The starting design is a 123-residue nanobody (VHH) against a peptidase S24/S26A/S26B/S26C domain-containing protein from Gammaproteobacteria.

Target sequence: MFDVAKVAGISMAPLLMDGDLLLFRKRKNCAAGDIVLYQVNSELLVVKRVDEVKNGAINLISDNRWVESSLALSGLSLDRVIGVVLASLSKRRNFKFQIH

Starting nanobody sequence: QVQLQESGGGLVQAGSSLRLACAATGSISSIPAMGWYRQAPGKQRGMVAIILDDGNTFYADSVKGRFTISRDNAKNTVYLQMNSLKPEDTATYYCHAIIVLRRGGREEAYQYWGQGTQVTVSS

This is the structural model for those sequences.
């Protein structure tokens, strides 16, 4: 099953920019290097890159090296993964798709 | 091997209508997105319209109200109804799709493009 989400913020810049649309597959299975949607809590959904998956836990990282995260991104539960990003659609590039 | 085959282009007078079709064939798991892009000589390829598998649509501003994108998921086919054609709509129209294939127990997305169909609108 697939769905769409909108990028907010700059933590995945320059690959994903604020306002980009993400096409993702709803699933919890993911691997290092994947880009995931992660439900931090009931009010916060983030998009991050998977750094490591080990022992039922996931470590996430921002692609933008200029952004410090105030969120704890290590040792997170895999159960809160919403999906794995397949492609992004950039409004800035005349809605050109990019496969991830 | 996935293939996209466009049809329906041609030479028409300004104010006329055309309907483009594009069928995706091959061993396909799913098609999250289909759409149409166009390129006139000396220009970059630009988005015309996109339709997602849930029916959500996006249009370039220059075609809103004149063009309608639709899809038949049972036939893996996308359509572009082009009404009130203008000389500025003259371009090669390319079908585009994001297609998911299963490879080795994993599902991966790929982009595919058609070969293009010419639309020429004379004044």
């Amino acid at each position: 099953m697939f769905d769409v989400a909108k990028v907010a913020g700059i933590s995945m810049a320059p690959l994903l920019m604020d306002g980009d649309l993400l096409l993702f597959r709803k699933r919890k299975n993911c691997a290092a290097g994947d880009i995931v949607l992660y439900q931090v809590n009931s009010e916060l959904l983030v998009v991050k890159r998977v750094d490591e998956v080990k022992n039922g836990a996931i470590n996430l990282i921002s692609d933008n090296r200029w952004v410090e995260s105030s969120l704890a991104l290590s040792g997170l539960s895999l159960d809160r993964v919403i999906g794995v990003v397949l492609a992004s659609l950039s409004k800035r590039r005349n809605f050109k798709f990019q496969i991830h | 091997q996935v293939q996209l085959q466009e049809s329906g282009g041609g030479l028409v007078q300004a104010g006329s209508s055309l309907r483009l079709a594009c069928a995706a064939t091959g061993s396909i798991s799913s098609i999250p997105a289909m759409g149409w892009y166009r390129q006139a000589p000396g220009k970059q390829r630009g988005m015309v319209a996109i339709i997602l598998d849930d029916g959500n649509t996006f249009y370039a501003d220059s075609v809103k109200g004149r063009f309608t994108i639709s899809r038949d998921n049972a036939k893996n086919t996308v359509y572009l109804q082009m009404n009130s054609l203008k000389p500025e709509d003259t371009a090669t129209y390319y079908c585009h799709a994001i297609i998911v294939l299963r490879r080795g127990g994993r599902e991966e997305a790929y982009q595919y493009w058609g070969q293009g169909t010419q639309v020429t609108v004379s004044s």

All structures and binding effects described here are model predictions, not experimental findings. Residues are numbered sequentially along each chain, without an antibody numbering scheme.

The binder covers a largely hydrophobic patch of target strands. Its A33 (CDR1), I50 (CDR2) and H96, I98 and Q111 (CDR3) gather around target F97, while its Y37 and Q111 hydrogen-bond to the target backbone at F95 and F97, respectively. Binder E107 forms a salt bridge with target R25, and binder D54 lies near target D3. Each trial mutates the best binder so far, called the template, and is compared with it.

## Trial 1: I98->W

When I98->W is applied in CDR3, binding is predicted to weaken. The isoleucine rests against target L23, F97 and I99, and the variant cannot be placed reliably. Tryptophan is probably too bulky for this hydrophobic site.

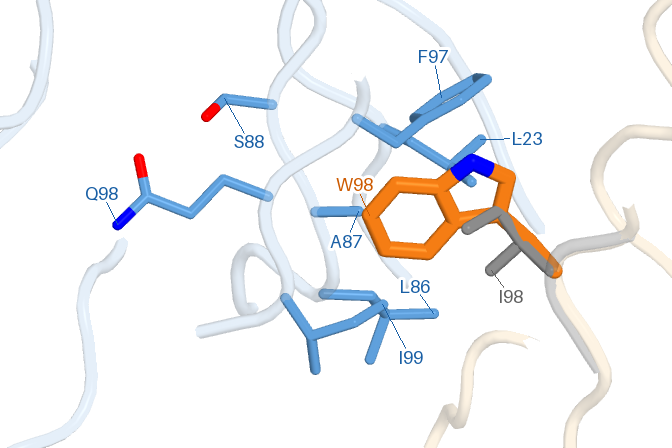
I98->W overlaid on the template's pose, with the old side chain gray, the new one orange and target residues, including L23, F97 and I99, blue. These views use one predicted model apiece and draw its polar contacts as dashes; the text follows the consensus of the predictions, so the two can differ.

## Trial 2: I50->V and Y110->F

Together, I50->V in CDR2 and Y110->F in CDR3 decrease the predicted affinity. I50 lies against target L89 and F97, whereas Y110 only grazes target I99. No dependable pose emerges. The shorter valine may leave a gap, but the two effects cannot be separated.

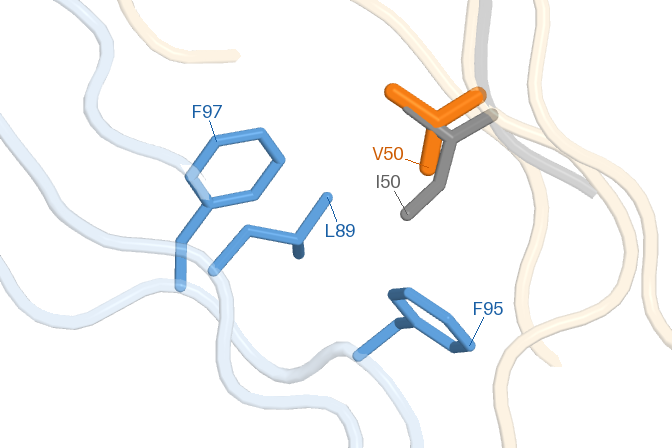
I50->V beside target L89, F95 and F97.

## Trial 3: D54->A

The binding prediction for D54->A in CDR2 is a gain. The aspartate sits near negatively charged target D3, while alanine only brushes target F2. Relief of charge repulsion is the likely benefit, although binder V100 loses its packing against target F2. This variant becomes the template.

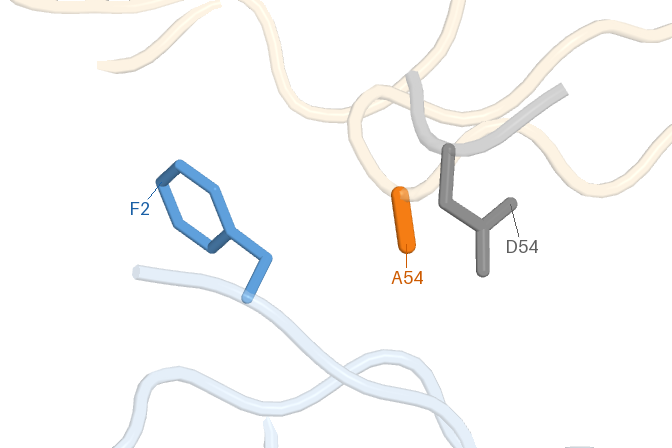
D54->A beside target F2.

## Trial 4: A109->M

With A109->M in CDR3, binding is expected to weaken sharply. The template's alanine sits against target I99, and the methionine variant has no reliable placement. This suggests little room for a long side chain, even a hydrophobic one.

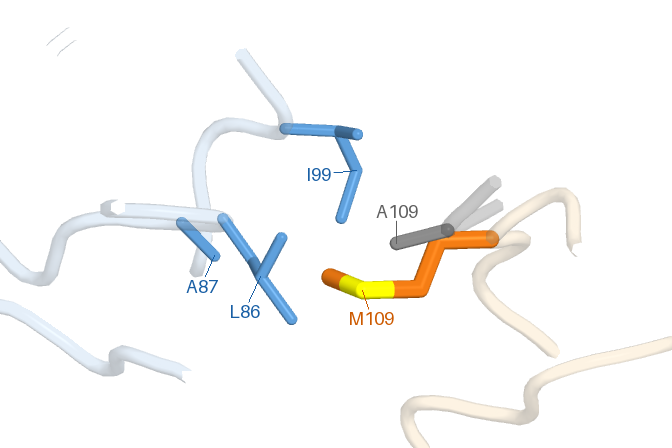
A109->M with target L86, A87 and I99.

## Trial 5: L52->D

Within CDR2, L52->D greatly decreases the computed affinity. The leucine lightly touches target V4 and F97, and the variant's pose is uncertain. Aspartate probably pays for shedding water beside these nonpolar groups and may also repel target D3.

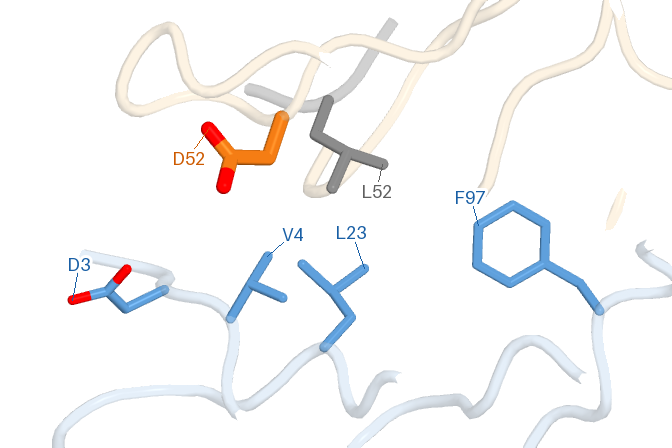
L52->D among target D3, V4, L23 and F97.

## Trial 6: S30->I and A109->F

The modelled result for S30->I in CDR1 with A109->F in CDR3 is a large loss of binding. S30 contacts target F2 and A109 contacts target I99, but their replacements cannot be positioned with confidence. Crowding at binder position 109 would agree with trial 4, though S30->I may contribute.

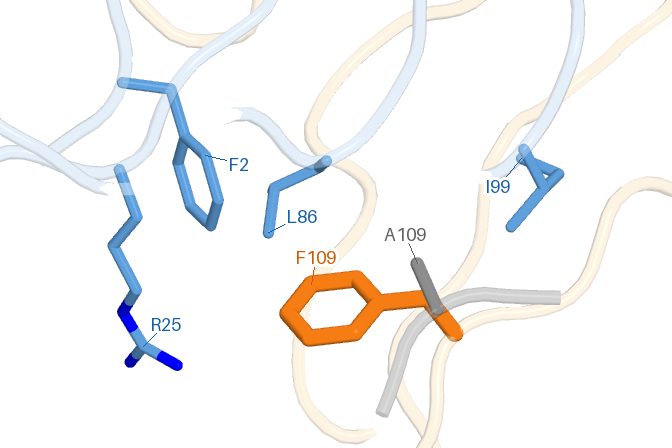
A109->F with target F2, R25, L86 and I99.

## Trial 7: Y110->Q

When Y110->Q is applied in CDR3, predicted binding stays about the same. Tyrosine's marginal contact with target I99 disappears, suggesting that the ring adds little. Binder V100 regains packing against target F2, while binder P32 loses it against target L86. The template is retained.

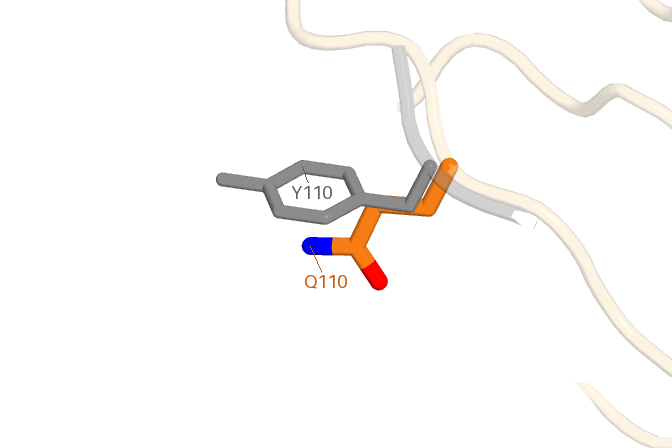
Y110->Q, with no target residue near enough to be drawn.

## Trial 8: A33->Q and V100->G

Combining A33->Q in CDR1 with V100->G in CDR3 greatly lowers the expected affinity. A33 lies against target F97, and V100 skims target R25 and L86. The variant has no convincing pose. Glutamine may crowd the aromatic ring, or glycine may loosen CDR3.

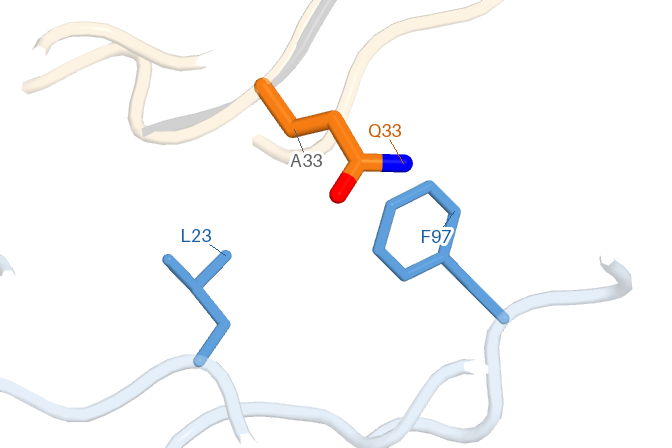
A33->Q overlaid on the template's pose, near target L23 and F97.

## Trial 9: Y110->T and Q111->H

The binding prediction for Y110->T with Q111->H in CDR3 is essentially no change. Threonine, like tyrosine, just reaches target I99. Histidine keeps the packing against target F97 and I99 but drops the hydrogen bond to the F97 backbone. A new contact between binder F58 and target L89 may compensate. Neither mutation is kept.

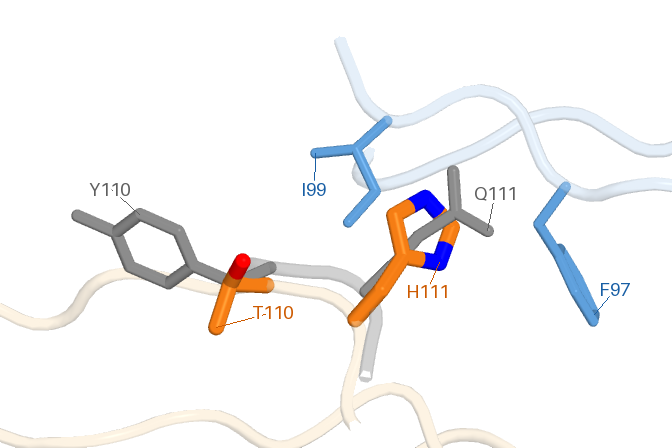
Q111->H and Y110->T beside target F97 and I99.

## Trial 10: P32->G and I98->Q

With P32->G in CDR1 and I98->Q in CDR3, binding is predicted to weaken greatly. P32 meets target F2, L23 and L86, and I98 meets target F97 and I99. No trustworthy pose results. Both mutations remove nonpolar surface, so this trial alone cannot assign the loss.

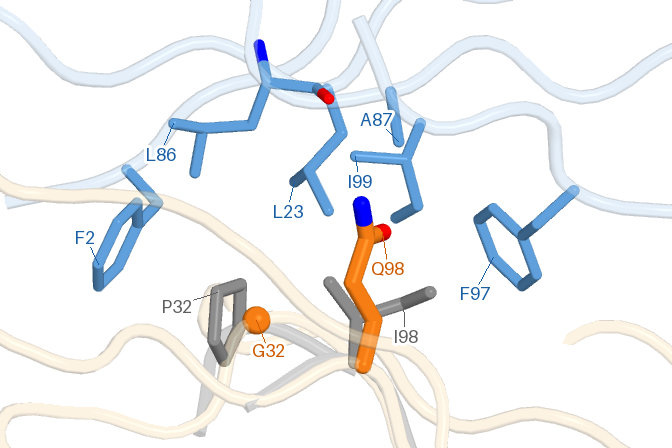
I98->Q and P32->G overlaid on the template's pose, near target F2, L23, F97 and I99.

## Trial 11: P32->S and E107->F

Together, P32->S in CDR1 and E107->F in CDR3 sharply decrease the modelled affinity. Serine replaces the proline that contacts target F2, L23 and L86, and phenylalanine cannot keep the glutamate's salt bridge to target R25. Losing that charge pair is a plausible cause, but neither mutation is isolated and the new pose is unresolved.

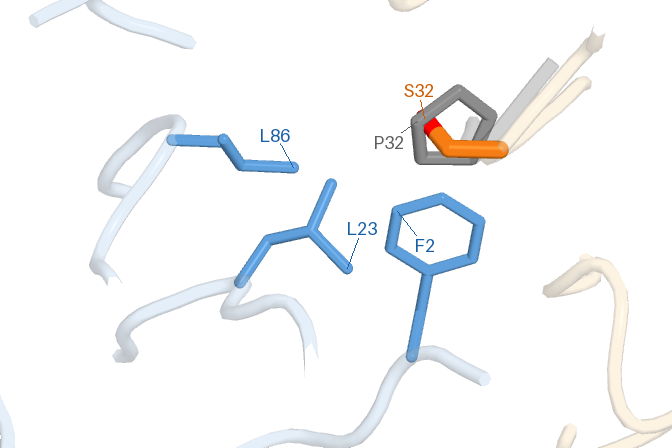
P32->S beside target F2, L23 and L86.

## Trial 12: P32->G

The computed result for P32->G alone is a gain in binding. Glycine only grazes target F2 and L23, but binder S30 trades packing against target F2 for a hydrogen bond to target R25. Binder I50 and L52 also gain contacts with target F95 and L23, respectively. A more flexible CDR1 may let the binder settle more closely, and the loss in trial 10 now points to I98->Q. P32->G joins D54->A in the template.

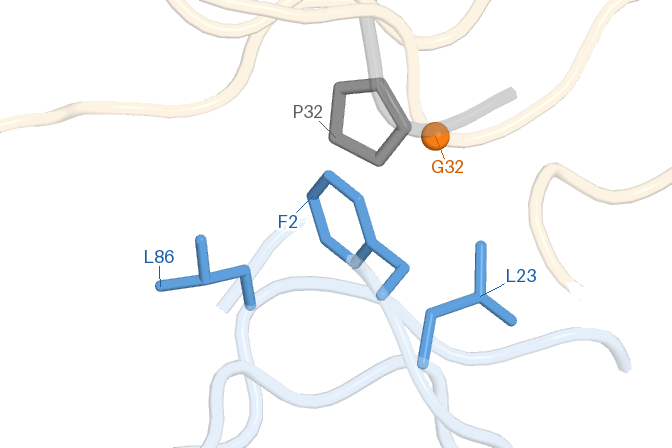
P32->G beside target F2, L23 and L86.

## Trial 13: S29->L

When S29->L is applied in CDR1, binding is expected to remain much the same. Neither side chain makes a lasting target contact, so the added hydrophobic surface apparently goes unused. The template keeps its serine.

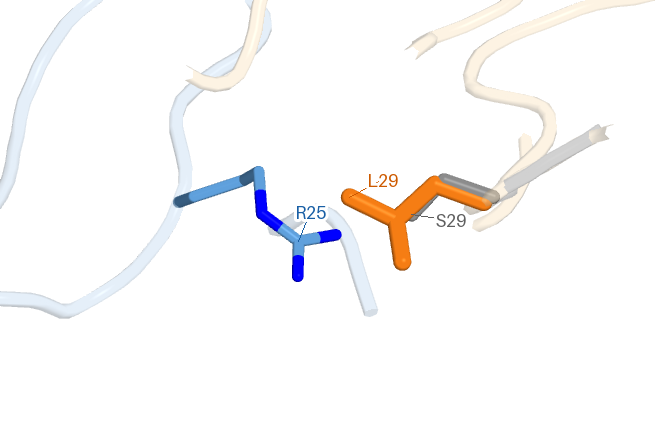
S29->L with target R25.

## Trial 14: A33->L and Q111->M

Pairing A33->L in CDR1 with Q111->M in CDR3 greatly reduces the predicted affinity. A33 contacts target F97, while Q111 hydrogen-bonds to that residue's backbone and touches target I99. The variant cannot be placed reliably. Because trial 9 tolerates losing this hydrogen bond, bulk at binder position 33 is the likelier cause, though unproven.

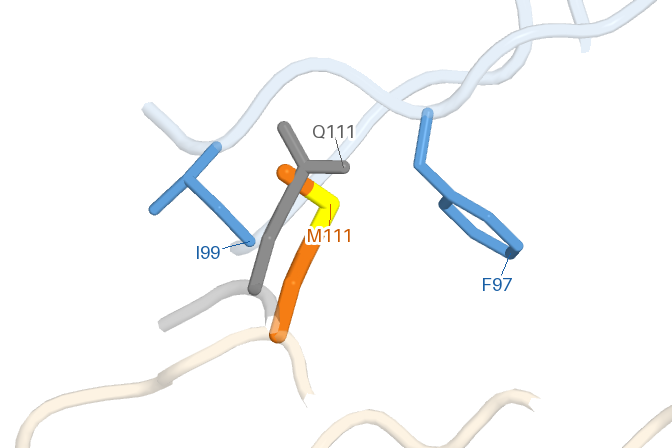
Q111->M beside target F97 and I99.

## Trial 15: D53->L

The binding prediction for D53->L in CDR2 is a loss. Both residues lie against target F2, but only aspartate hydrogen-bonds to its backbone, which may help anchor the loop. Binder S30 also loses its hydrogen bond to target R25, and binder I50 and F58 lose contact with target F95 and K91, respectively.

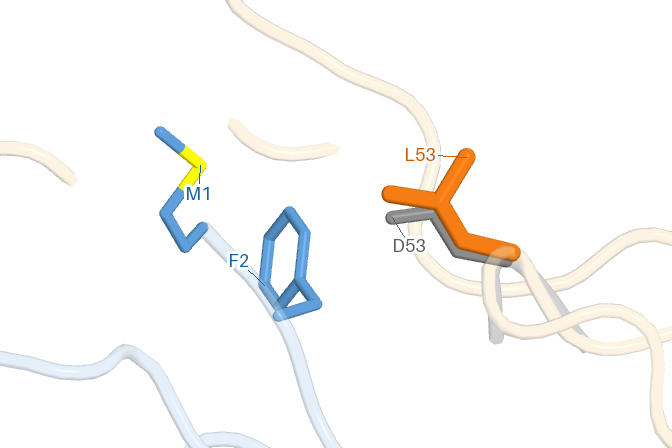
D53->L beside target M1 and F2.

## Trial 16: A33->I and F58->W

With A33->I in CDR1 and F58->W in CDR2, modelled binding weakens greatly. Isoleucine keeps target F97 and adds L23, but tryptophan retains only L21 of phenylalanine's contacts with target L21, L89, K91 and F95. Binder I50 loses target L89 and F97, and binder S30 loses its hydrogen bond. Binder Y37 and L52 gain target F97 and V4, respectively, yet one or both larger side chains seem to disturb the fit.

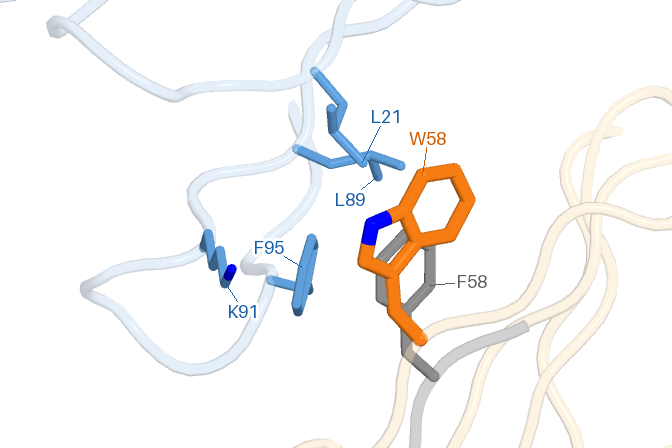
F58->W among target L21, L89, K91 and F95.

## Trial 17: T57->I and Y110->H

Together, T57->I in CDR2 and Y110->H in CDR3 increase the predicted affinity. Binder position 57 has no persistent target contact before or after, and histidine brushes target I99 as tyrosine does. The contacts do not explain the gain, and neither mutation can be credited alone. Both enter the template.

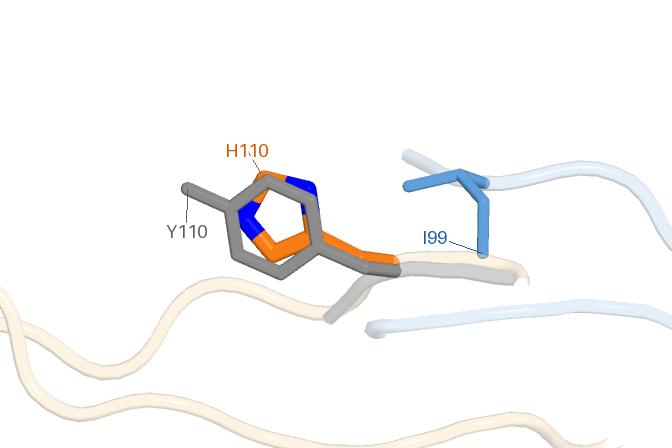
Y110->H beside target I99.

## Trial 18: D53->L

The computed result for D53->L on the updated template is a loss of binding. As in trial 15, leucine still contacts target F2 but lacks the backbone hydrogen bond, and binder S30 loses its bond to target R25. The recurrence suggests that these polar contacts matter.

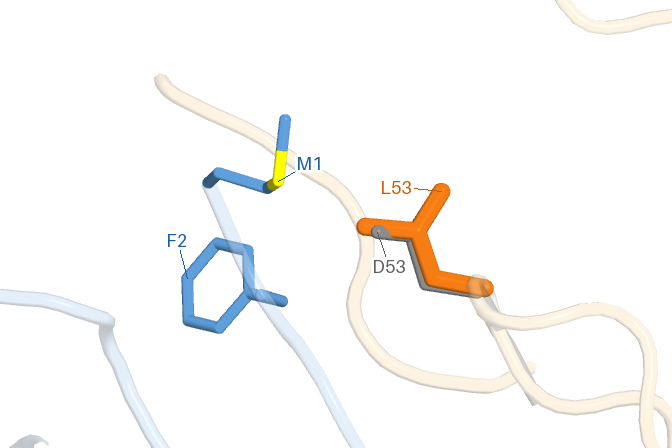
D53->L with target M1 and F2.

## Final design and target preferences

The best design is that of trial 17, carrying P32->G, D54->A, T57->I and Y110->H. It is predicted to bind far better than the starting design, with moderate confidence in the modelled interface.

Final nanobody sequence: QVQLQESGGGLVQAGSSLRLACAATGSISSIGAMGWYRQAPGKQRGMVAIILDAGNIFYADSVKGRFTISRDNAKNTVYLQMNSLKPEDTATYYCHAIIVLRRGGREEAHQYWGQGTQVTVSS

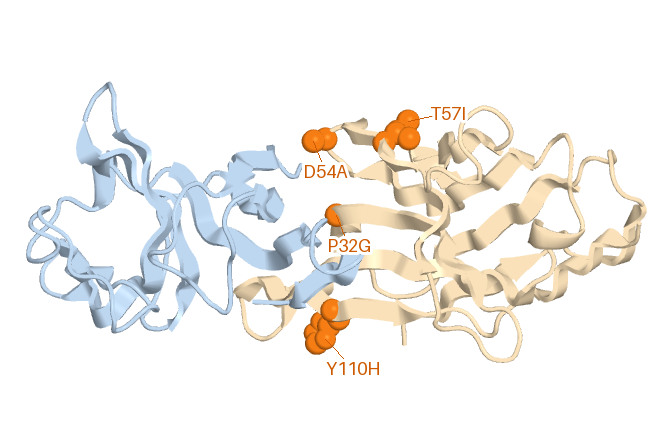
The whole final complex, with the target pale blue, the binder pale orange and side chains that differ from the start shown as orange spheres.

The predictions favor a closely fitted, mostly nonpolar surface over target F97 and the nearby L21, L23, L89, F95 and I99. The binder supplies it through aliphatic I50, L52 and I98, the rings of F58 and H96, and small A33 and A109. Glycine is preferred to proline at binder position 32.

Polar contacts complete the modelled interface. Binder D53, Y37 and Q111 hydrogen-bond to the target backbone at F2, F95 and F97, respectively, although the last bond appears dispensable. Binder S30 hydrogen-bonds to target R25, and acidic binder E107 pairs with target R25 and R27. Binder R106 pairs with target D34, despite lying near like-charged target R27.

In the binder, the predictions argue against aspartate at 52 or 54 but for keeping it at 53, so neighboring positions need to be judged separately. They also disfavor added bulk at 98 and 109, a polar side chain at 98, and probably anything larger than alanine at 33, although that position is only varied alongside others. Positions 29 and 110 make little or no target contact and appear tolerant of change.